The binder covers a patch of a DUF3263 domain-containing protein from Actinomycetes. The patch consists of a loop bearing two neighbouring tryptophans and the helices on either side, where alanines and phenylalanines mix with polar and charged residues.

Target sequence: MTDLTDRERAILDFEAAWWQQRGAKEDAIRAQFDLSPIRYTQILNRLLDRPEAIAYSPAVVNRLRRISRKAP

The starting design is a 77-residue helical minibinder: SRIRRRAELILRLFEDFVDRVEQGKVHLSPERKRAFIRAARSFIERVERLRGDDPVLRVMIRRARNVLRRFLRAIRQ

Here is the predicted structure of the unmutated complex.
């Protein structure tokens, strides 16, 4: 089990905030992480499967698992 | 309240980002500059719609406007 990187922790902190508009969230993603929304989503999805992410932010990870895993 | 906590989290993310920009630690493409400006403006507009007479949200709006001003100054080179 490896520790989360600084970026991975920052992504979980970012997801703790409530982003009501998808466009505003995507703008913040590009600004904060210099990532496309598609690449960000790929990283986030892999992060949600890691025990280290649950340990860092259990409420955020559990919420996101319910949301992201409903969409095929 | 949840509105206050949500706004504070976003505001801290913006403040930390602009701190790093001012320190010269962030590469800013034109697209990344525009993205931050849009994100900060959208945040300010959202909090203004929600604030009513809430003095905590009013202070957060002032902080958010200040962080955007700092950003615009930092990229004016």
């Amino acid at each position: 089990m490896t520790d989360l990187t600084d970026r991975e922790r920052a992504i979980l902190d970012f997801e703790a905030a409530w982003w009501q508009q998808r466009g505003a969230k995507e703008d913040a993603i590009r600004a904060q992480f210099d990532l496309s929304p598609i690449r960000y989503t790929q990283i986030l999805n892999r992060l949600l499967d890691r025990p280290e992410a649950i340990a860092y932010s259990p409420a955020v990870v559990n919420r996101l698992r319910r949301i992201s895993r409903k969409a095929p | 309240s949840r509105i206050r906590r949500r706004a504070e989290l976003i505001l801290r993310l913006f403040e930390d980002f602009v701190d790093r920009v001012e320190q010269g630690k962030v590469h800013l493409s034109p697209e990344r500059k525009r993205a931050f400006i849009r994100a900060a403006r959208s945040f300010i507009e959202r909090v203004e719609r929600l604030r009513g007479d809430d003095p905590v949200l009013r202070v957060m709006i002032r902080r958010a406007r200040n962080v955007l001003r700092r950003f615009l100054r930092a990229i004016r080179q």

All structures and binding outcomes here are computed, not measured. Each round adds mutations to the baseline, the best design so far. Mutations are always in the binder, whose first helix lies along the target's F14, A16 to W19 and Q32, while its second faces Q20 and the stretch from D27 to D34.

Round 1 is F17R+R32K. Binder F17 rests on target A31 and Q32, and binder R32 hydrogen-bonds to their backbone while touching A31 and D34. Predicted affinity falls sharply. R17 reaches the backbone of A31 and K32 forms a salt bridge with D34, but these apparently cannot replace an aromatic ring covering A31 and an arginine whose broad tip can bond to neighbouring backbone carbonyls.

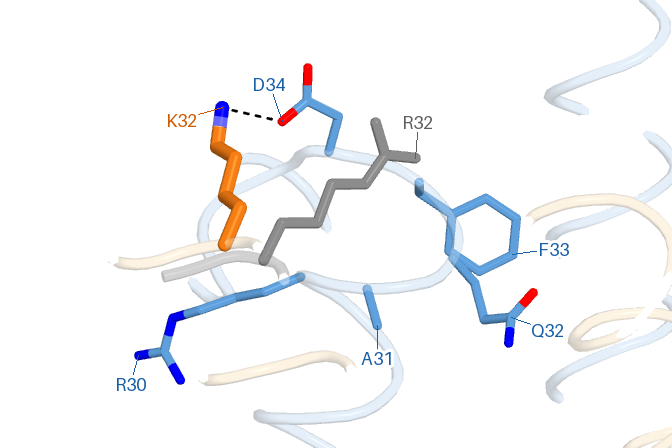
R32K beside target A31, Q32 and D34, with the old side chain gray, the new one orange and the target's residues blue. These views use one predicted model apiece and draw its polar contacts as dashes; the text counts only contacts that most of the models share.

Round 2, F17Y+A35S+F36M, alters the binder residues lying against target A31 and Q32 (F17), D27 (A35) and A31 again (F36). The variant comes out far behind in the prediction. It has no reliable placement on the target, so there are no new contacts to read. Added hydroxyls and a lost ring may disturb a snug nonpolar patch.

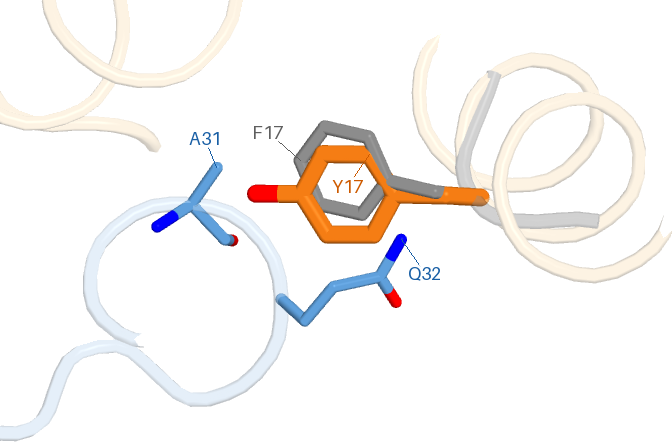
F17Y near target A31 and Q32, with the variant laid onto the earlier design's pose.

Round 3 makes R6K+L9V, where R6 leans on target W18 and L9 spans target A16 and A17. The pair is predicted to be tolerated, with little change either way, and the baseline stays. K6 shifts to A17 and W19, and the shorter V9 keeps only A17. Binder I10 and L50 pick up target F14 and W19 respectively, which may offset the losses.

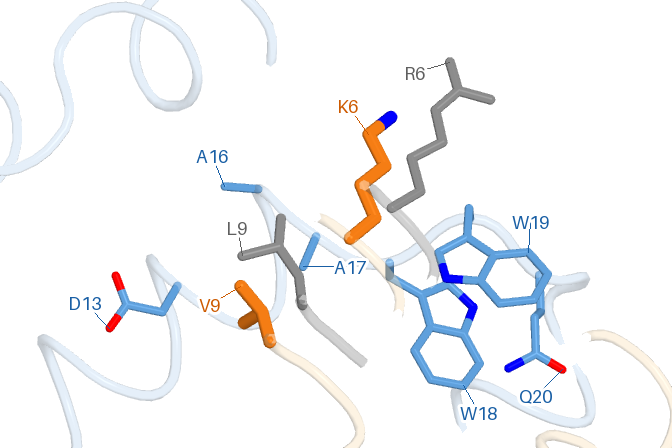
R6K+L9V by target A16, A17, W18 and W19.

In round 4, R6Q+S42A replaces the arginine on target W18 and a serine that only grazes target Q21 and A24. Predicted binding is stronger, and this becomes the baseline. Q6 touches A17 and W18 and hydrogen-bonds to the W18 backbone, while binder R2 also settles against W18. A42 merely brushes A24. Glutamine's amide plausibly suits the loop's exposed backbone, though alanine's preference for helices could contribute too.

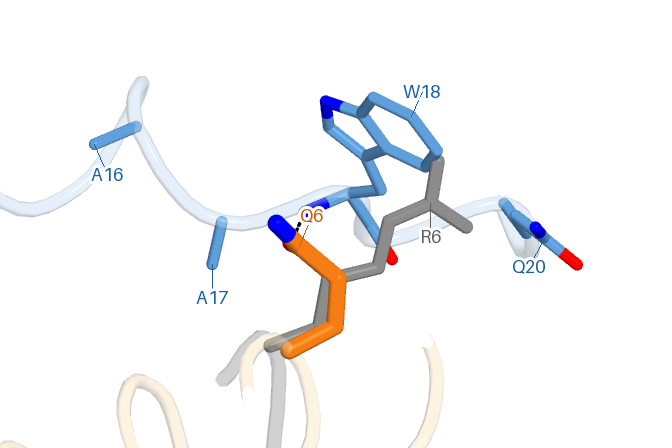
R6Q next to target A16, A17, W18 and Q20.

Round 5 combines L13I+V21A+R46G. L13 touches target F14 and makes a backbone hydrogen bond to Q32, V21 has no lasting target contact, and R46 lies on target Q20 and bonds to the W18 backbone. The set is predicted to impair binding. I13 sits against F14 and Q32, G46 hardly reaches Q20, and A21 stays clear of the target. The cost could lie in the lost bonds or in poorer packing within the binder.

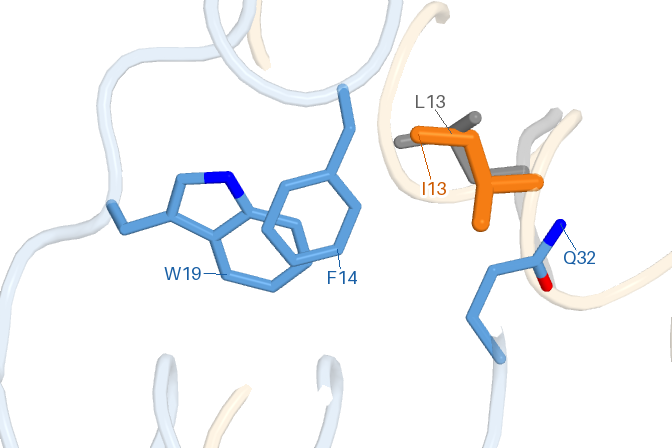
L13I among target F14, W19 and Q32.

Round 6, R32E+R38E, reverses two charges. R32 bonds to the backbone of target A31 and Q32, and R38 forms a salt bridge with target D27, close to the like charge of R30. Predicted affinity drops steeply, and no dependable complex emerges. Glutamate cannot donate arginine's hydrogen bonds, and it would probably be repelled by target D27 and D34.

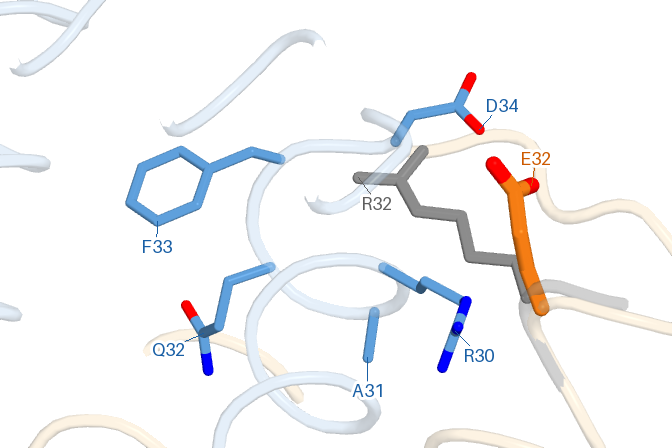
R32E by target A31, Q32 and D34, overlaid on the earlier design's pose.

Round 7 tries Q6I+F17N, changing the glutamine at target A17 and W18 and the ring on target A31 and Q32. The pair is predicted to be severely damaging, and the binder's position becomes uncertain. Isoleucine has no side-chain group for hydrogen bonding, and asparagine offers little nonpolar surface, so either end of the interface may be responsible.

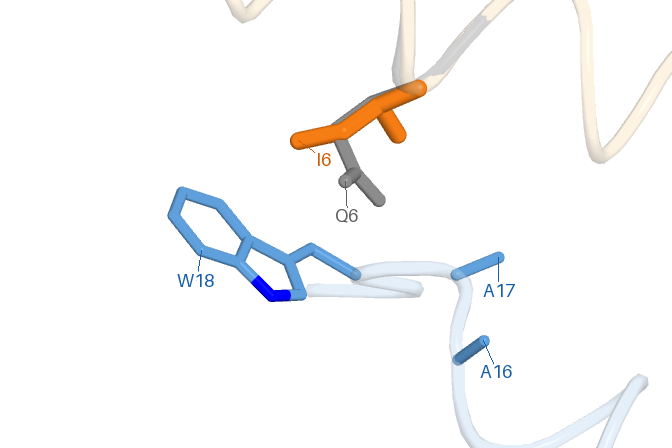
Q6I near target A16, A17 and W18, shown on the earlier design's pose.

Round 8 is I10A+L13I. I10 contacts target A17 and W19, and L13 contacts target F14, with a backbone hydrogen bond to Q32. The variant comes out ahead in the prediction and both mutations are carried forward. A10 still touches W19, and I13 fits against F14 and Q32. Binder Q6 gains a backbone-to-backbone hydrogen bond with W18, and A42 a backbone hydrogen bond to Q20, although R2 leaves W18. A smaller residue at position 10 may let the loop draw closer. L13I also appeared in round 5, so its effect cannot be read apart from its companions.

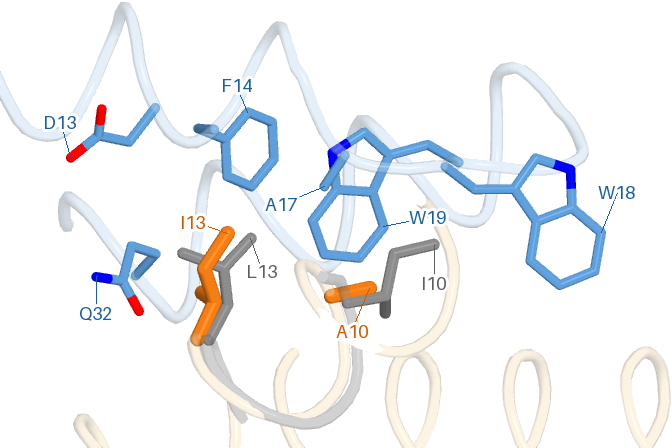
L13I+I10A facing target F14, A17, W19 and Q32.

In round 9, A7S+F14N changes an alanine that skims target W18 and the binder's own F14, which lies against target W19. Predicted binding is much weaker, with no trustworthy arrangement of the chains. Tryptophan offers a broad nonpolar face, and a small amide is probably a poor substitute for the ring that covers it.

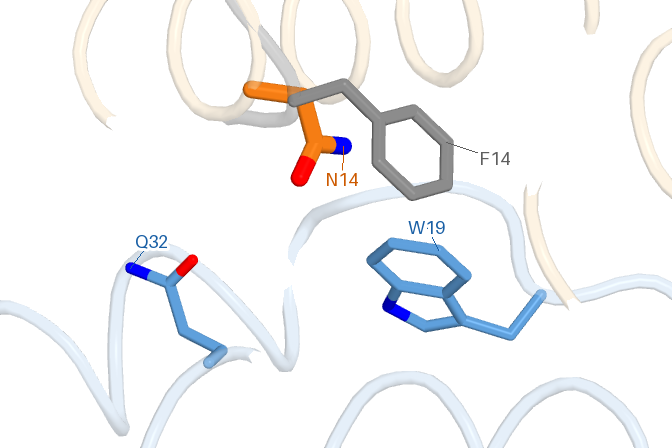
F14N beside target W19 and Q32, superposed on the earlier design's pose.

Round 10 makes F14N+D16N+R46G. Binder F14 meets target W19, D16 has no regular partner on the target, and R46 now rests on target W18 and Q20. Predicted affinity falls a long way, and again the complex is poorly defined. F14N is shared with round 9, which makes it the leading suspect, though it is never tested alone.

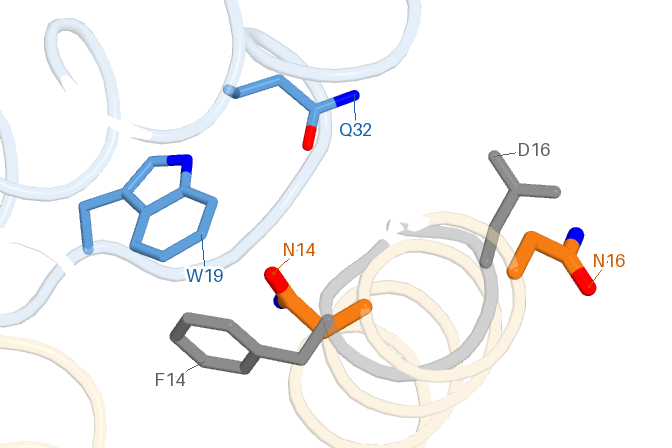
F14N+D16N with target W19 and Q32, placed on the earlier design's pose.

Round 11, I13T+F36L, alters the isoleucine against target F14 and Q32 and the phenylalanine against target A31. The combination is predicted to impair binding heavily, leaving no credible pose. Threonine keeps isoleucine's branching but is smaller and polar, and leucine fills less space than a ring, so the centre of the interface may be left underfilled.

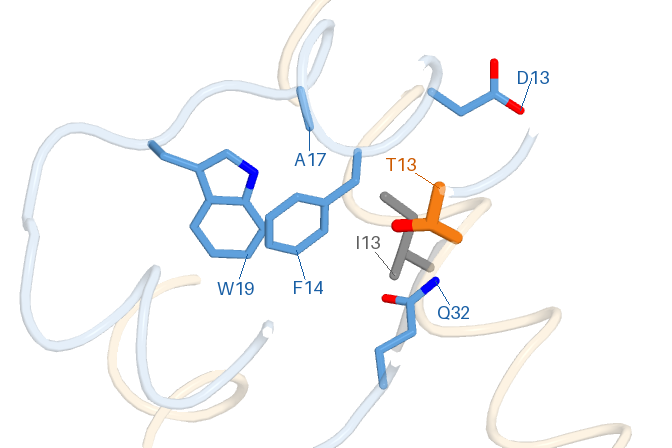
I13T by target F14, W19 and Q32.

Round 12 introduces F17W+R46Q. F17 covers target A31 and Q32, and R46 lies across target W18 and Q20. The design lands far behind in the prediction. W17 keeps the same partners, Q46 retains only Q20, and binder A42 loses its hydrogen bond to Q20. These modest changes do not explain so large a drop, though the bulkier ring may wedge the helices slightly out of place.

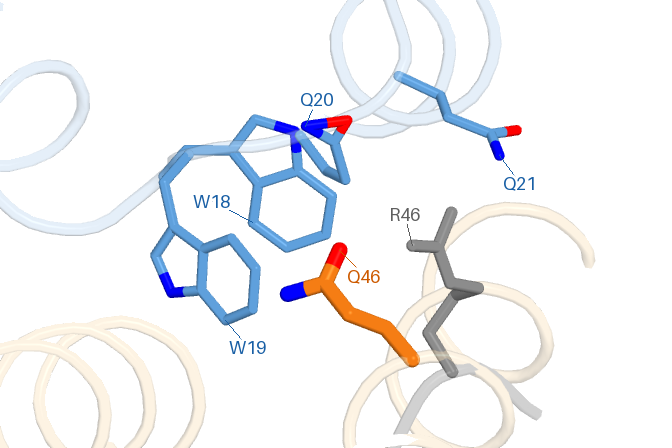
R46Q alongside target W18, W19, Q20 and Q21.

Round 13 is K33A+R46G+R76A. Neither K33 nor R76 holds a steady contact with the target, while R46 touches target W18 and Q20. The set is predicted to be advantageous and becomes the baseline. The alanines stay off the target and G46 only brushes W18, but binder I3 now meets W18 and Q6 regains A17. The loop may settle better along the first helix, or shedding positive charge from a very basic binder may help. R46G also occurred in rounds 5 and 10, so the arginine looks dispensable here without glycine necessarily deserving the credit.

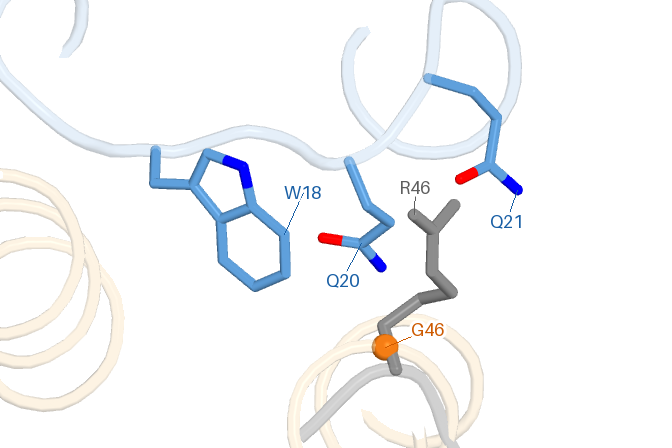
R46G near target W18, Q20 and Q21.

Round 14 brings Q6K+R38K+V47F. Q6 touches target A17 and W18, with a main-chain bond to the latter, R38 pairs with target D27, and V47 lies just within reach of W18. Predicted binding is far weaker, and the binder finds no convincing position. Lysine at position 6 was tolerated in round 3, albeit in a different setting, so an altered salt bridge or crowding by F47 is at least as plausible a cause.

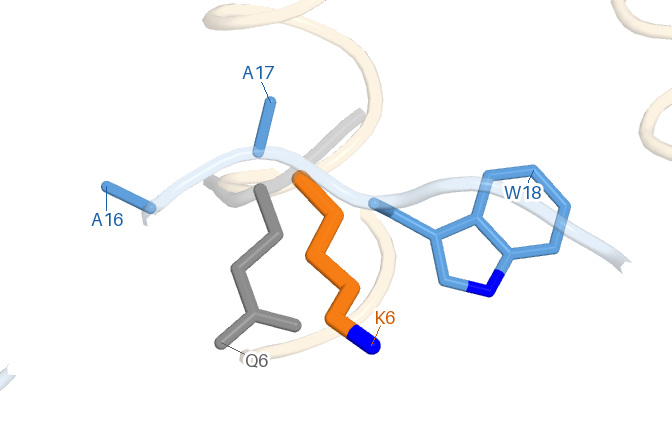
Q6K by target A16, A17 and W18, laid onto the earlier design's pose.

Round 15, A35M+V47Y, enlarges the alanine against target D27 and the valine at the edge of target W18. It is predicted to be very damaging. M35 spreads over D27, R30 and A31, and Y47 reaches Q20, while binder Q6 loses A17. Touching more of the target is no guarantee of a better fit, since long side chains can prop two surfaces apart, as may happen here.

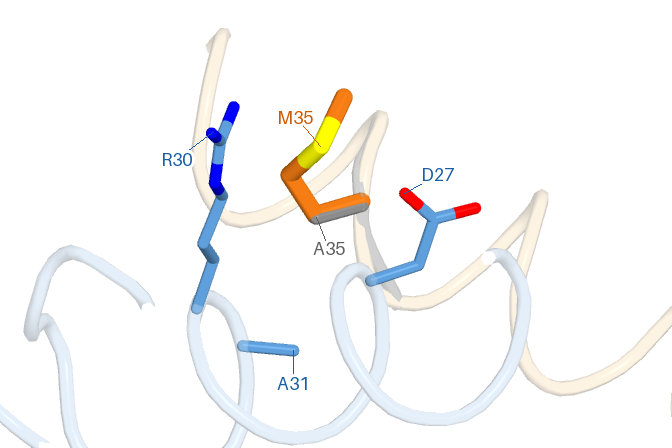
A35M against target D27, R30 and A31.

In round 16, L9I+I13R+A39L changes the binder residues on target A16 and A17 (L9), F14 and Q32 (I13), and D27 and A28 (A39). Predicted affinity falls drastically, and the pose is too uncertain to interpret. Arginine would bring a charge against the target's F14 ring, and leucine may not fit where alanine meets the target helix.

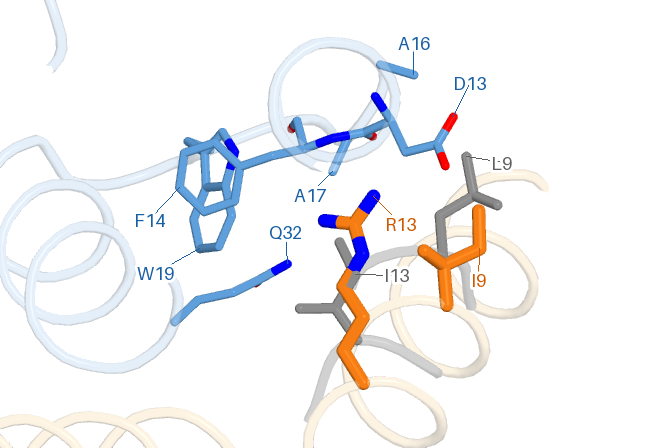
I13R+L9I near target F14, A16, A17 and Q32.

Round 17 is F14E+A42I. Binder F14 sits against target W19, and A42 makes a backbone hydrogen bond to target Q20. The variant comes out behind in the prediction. E14 leaves W19 and scarcely reaches Q32, while I42 keeps the Q20 bond and adds contact with A24. Binder I3 moves from W18 to W19, and Q6 stops lying against W18 and rearranges its hydrogen bonds. Losing the ring beside W19 probably unsettles the loop, in keeping with rounds 9 and 10.

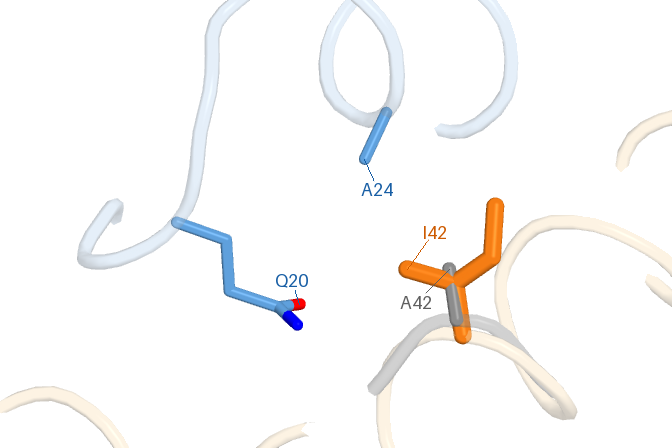
A42I beside target Q20 and A24.

The best design is that of round 13, carrying R6Q+I10A+L13I+K33A+S42A+R46G+R76A. Its modelled interface is confident, and its predicted binding is far stronger than that of the starting design.

Final sequence: SRIRRQAELALRIFEDFVDRVEQGKVHLSPERARAFIRAARAFIEGVERLRGDDPVLRVMIRRARNVLRRFLRAIAQ

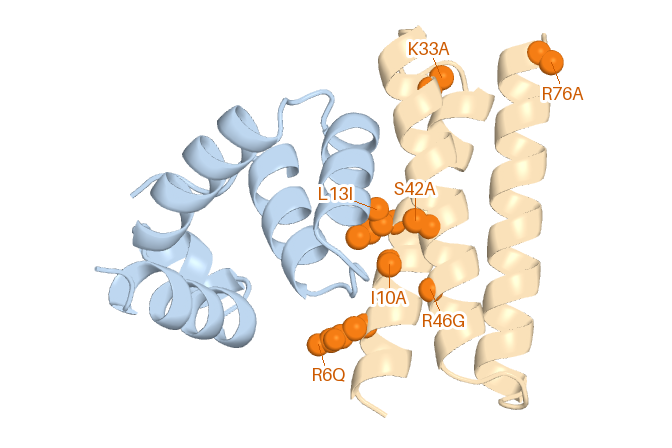
The whole final complex, with the target pale blue, the binder pale orange and side chains that differ from the start as orange spheres.

Because mutations always come in groups, preferences at single positions are inferences. At the target's tryptophan loop, the predictions favor nonpolar cover from binder I3 and L50 on W18, L9 on A16 and A17, and a small A10 with an aromatic F14 on W19. Glutamine at position 6 and alanine at 42 accompany hydrogen bonds to the loop, and position 46 needs no long side chain.

In the centre, they favor a branched hydrophobic residue at 13 against target F14 and Q32, and phenylalanines at 17 and 36 over target A31. Along that target helix, they favor arginine at 32 for the backbone of A31 and Q32, arginine at 38 for D27, and alanines at 35 and 39 where the helices come close.

The changes to avoid, as far as the predictions show, are polar residues at 13 or 14, replacements for F17 or F36 (even other aromatics at 17), acids or lysines in place of R32 and R38, and added bulk at 35, 39 or 47.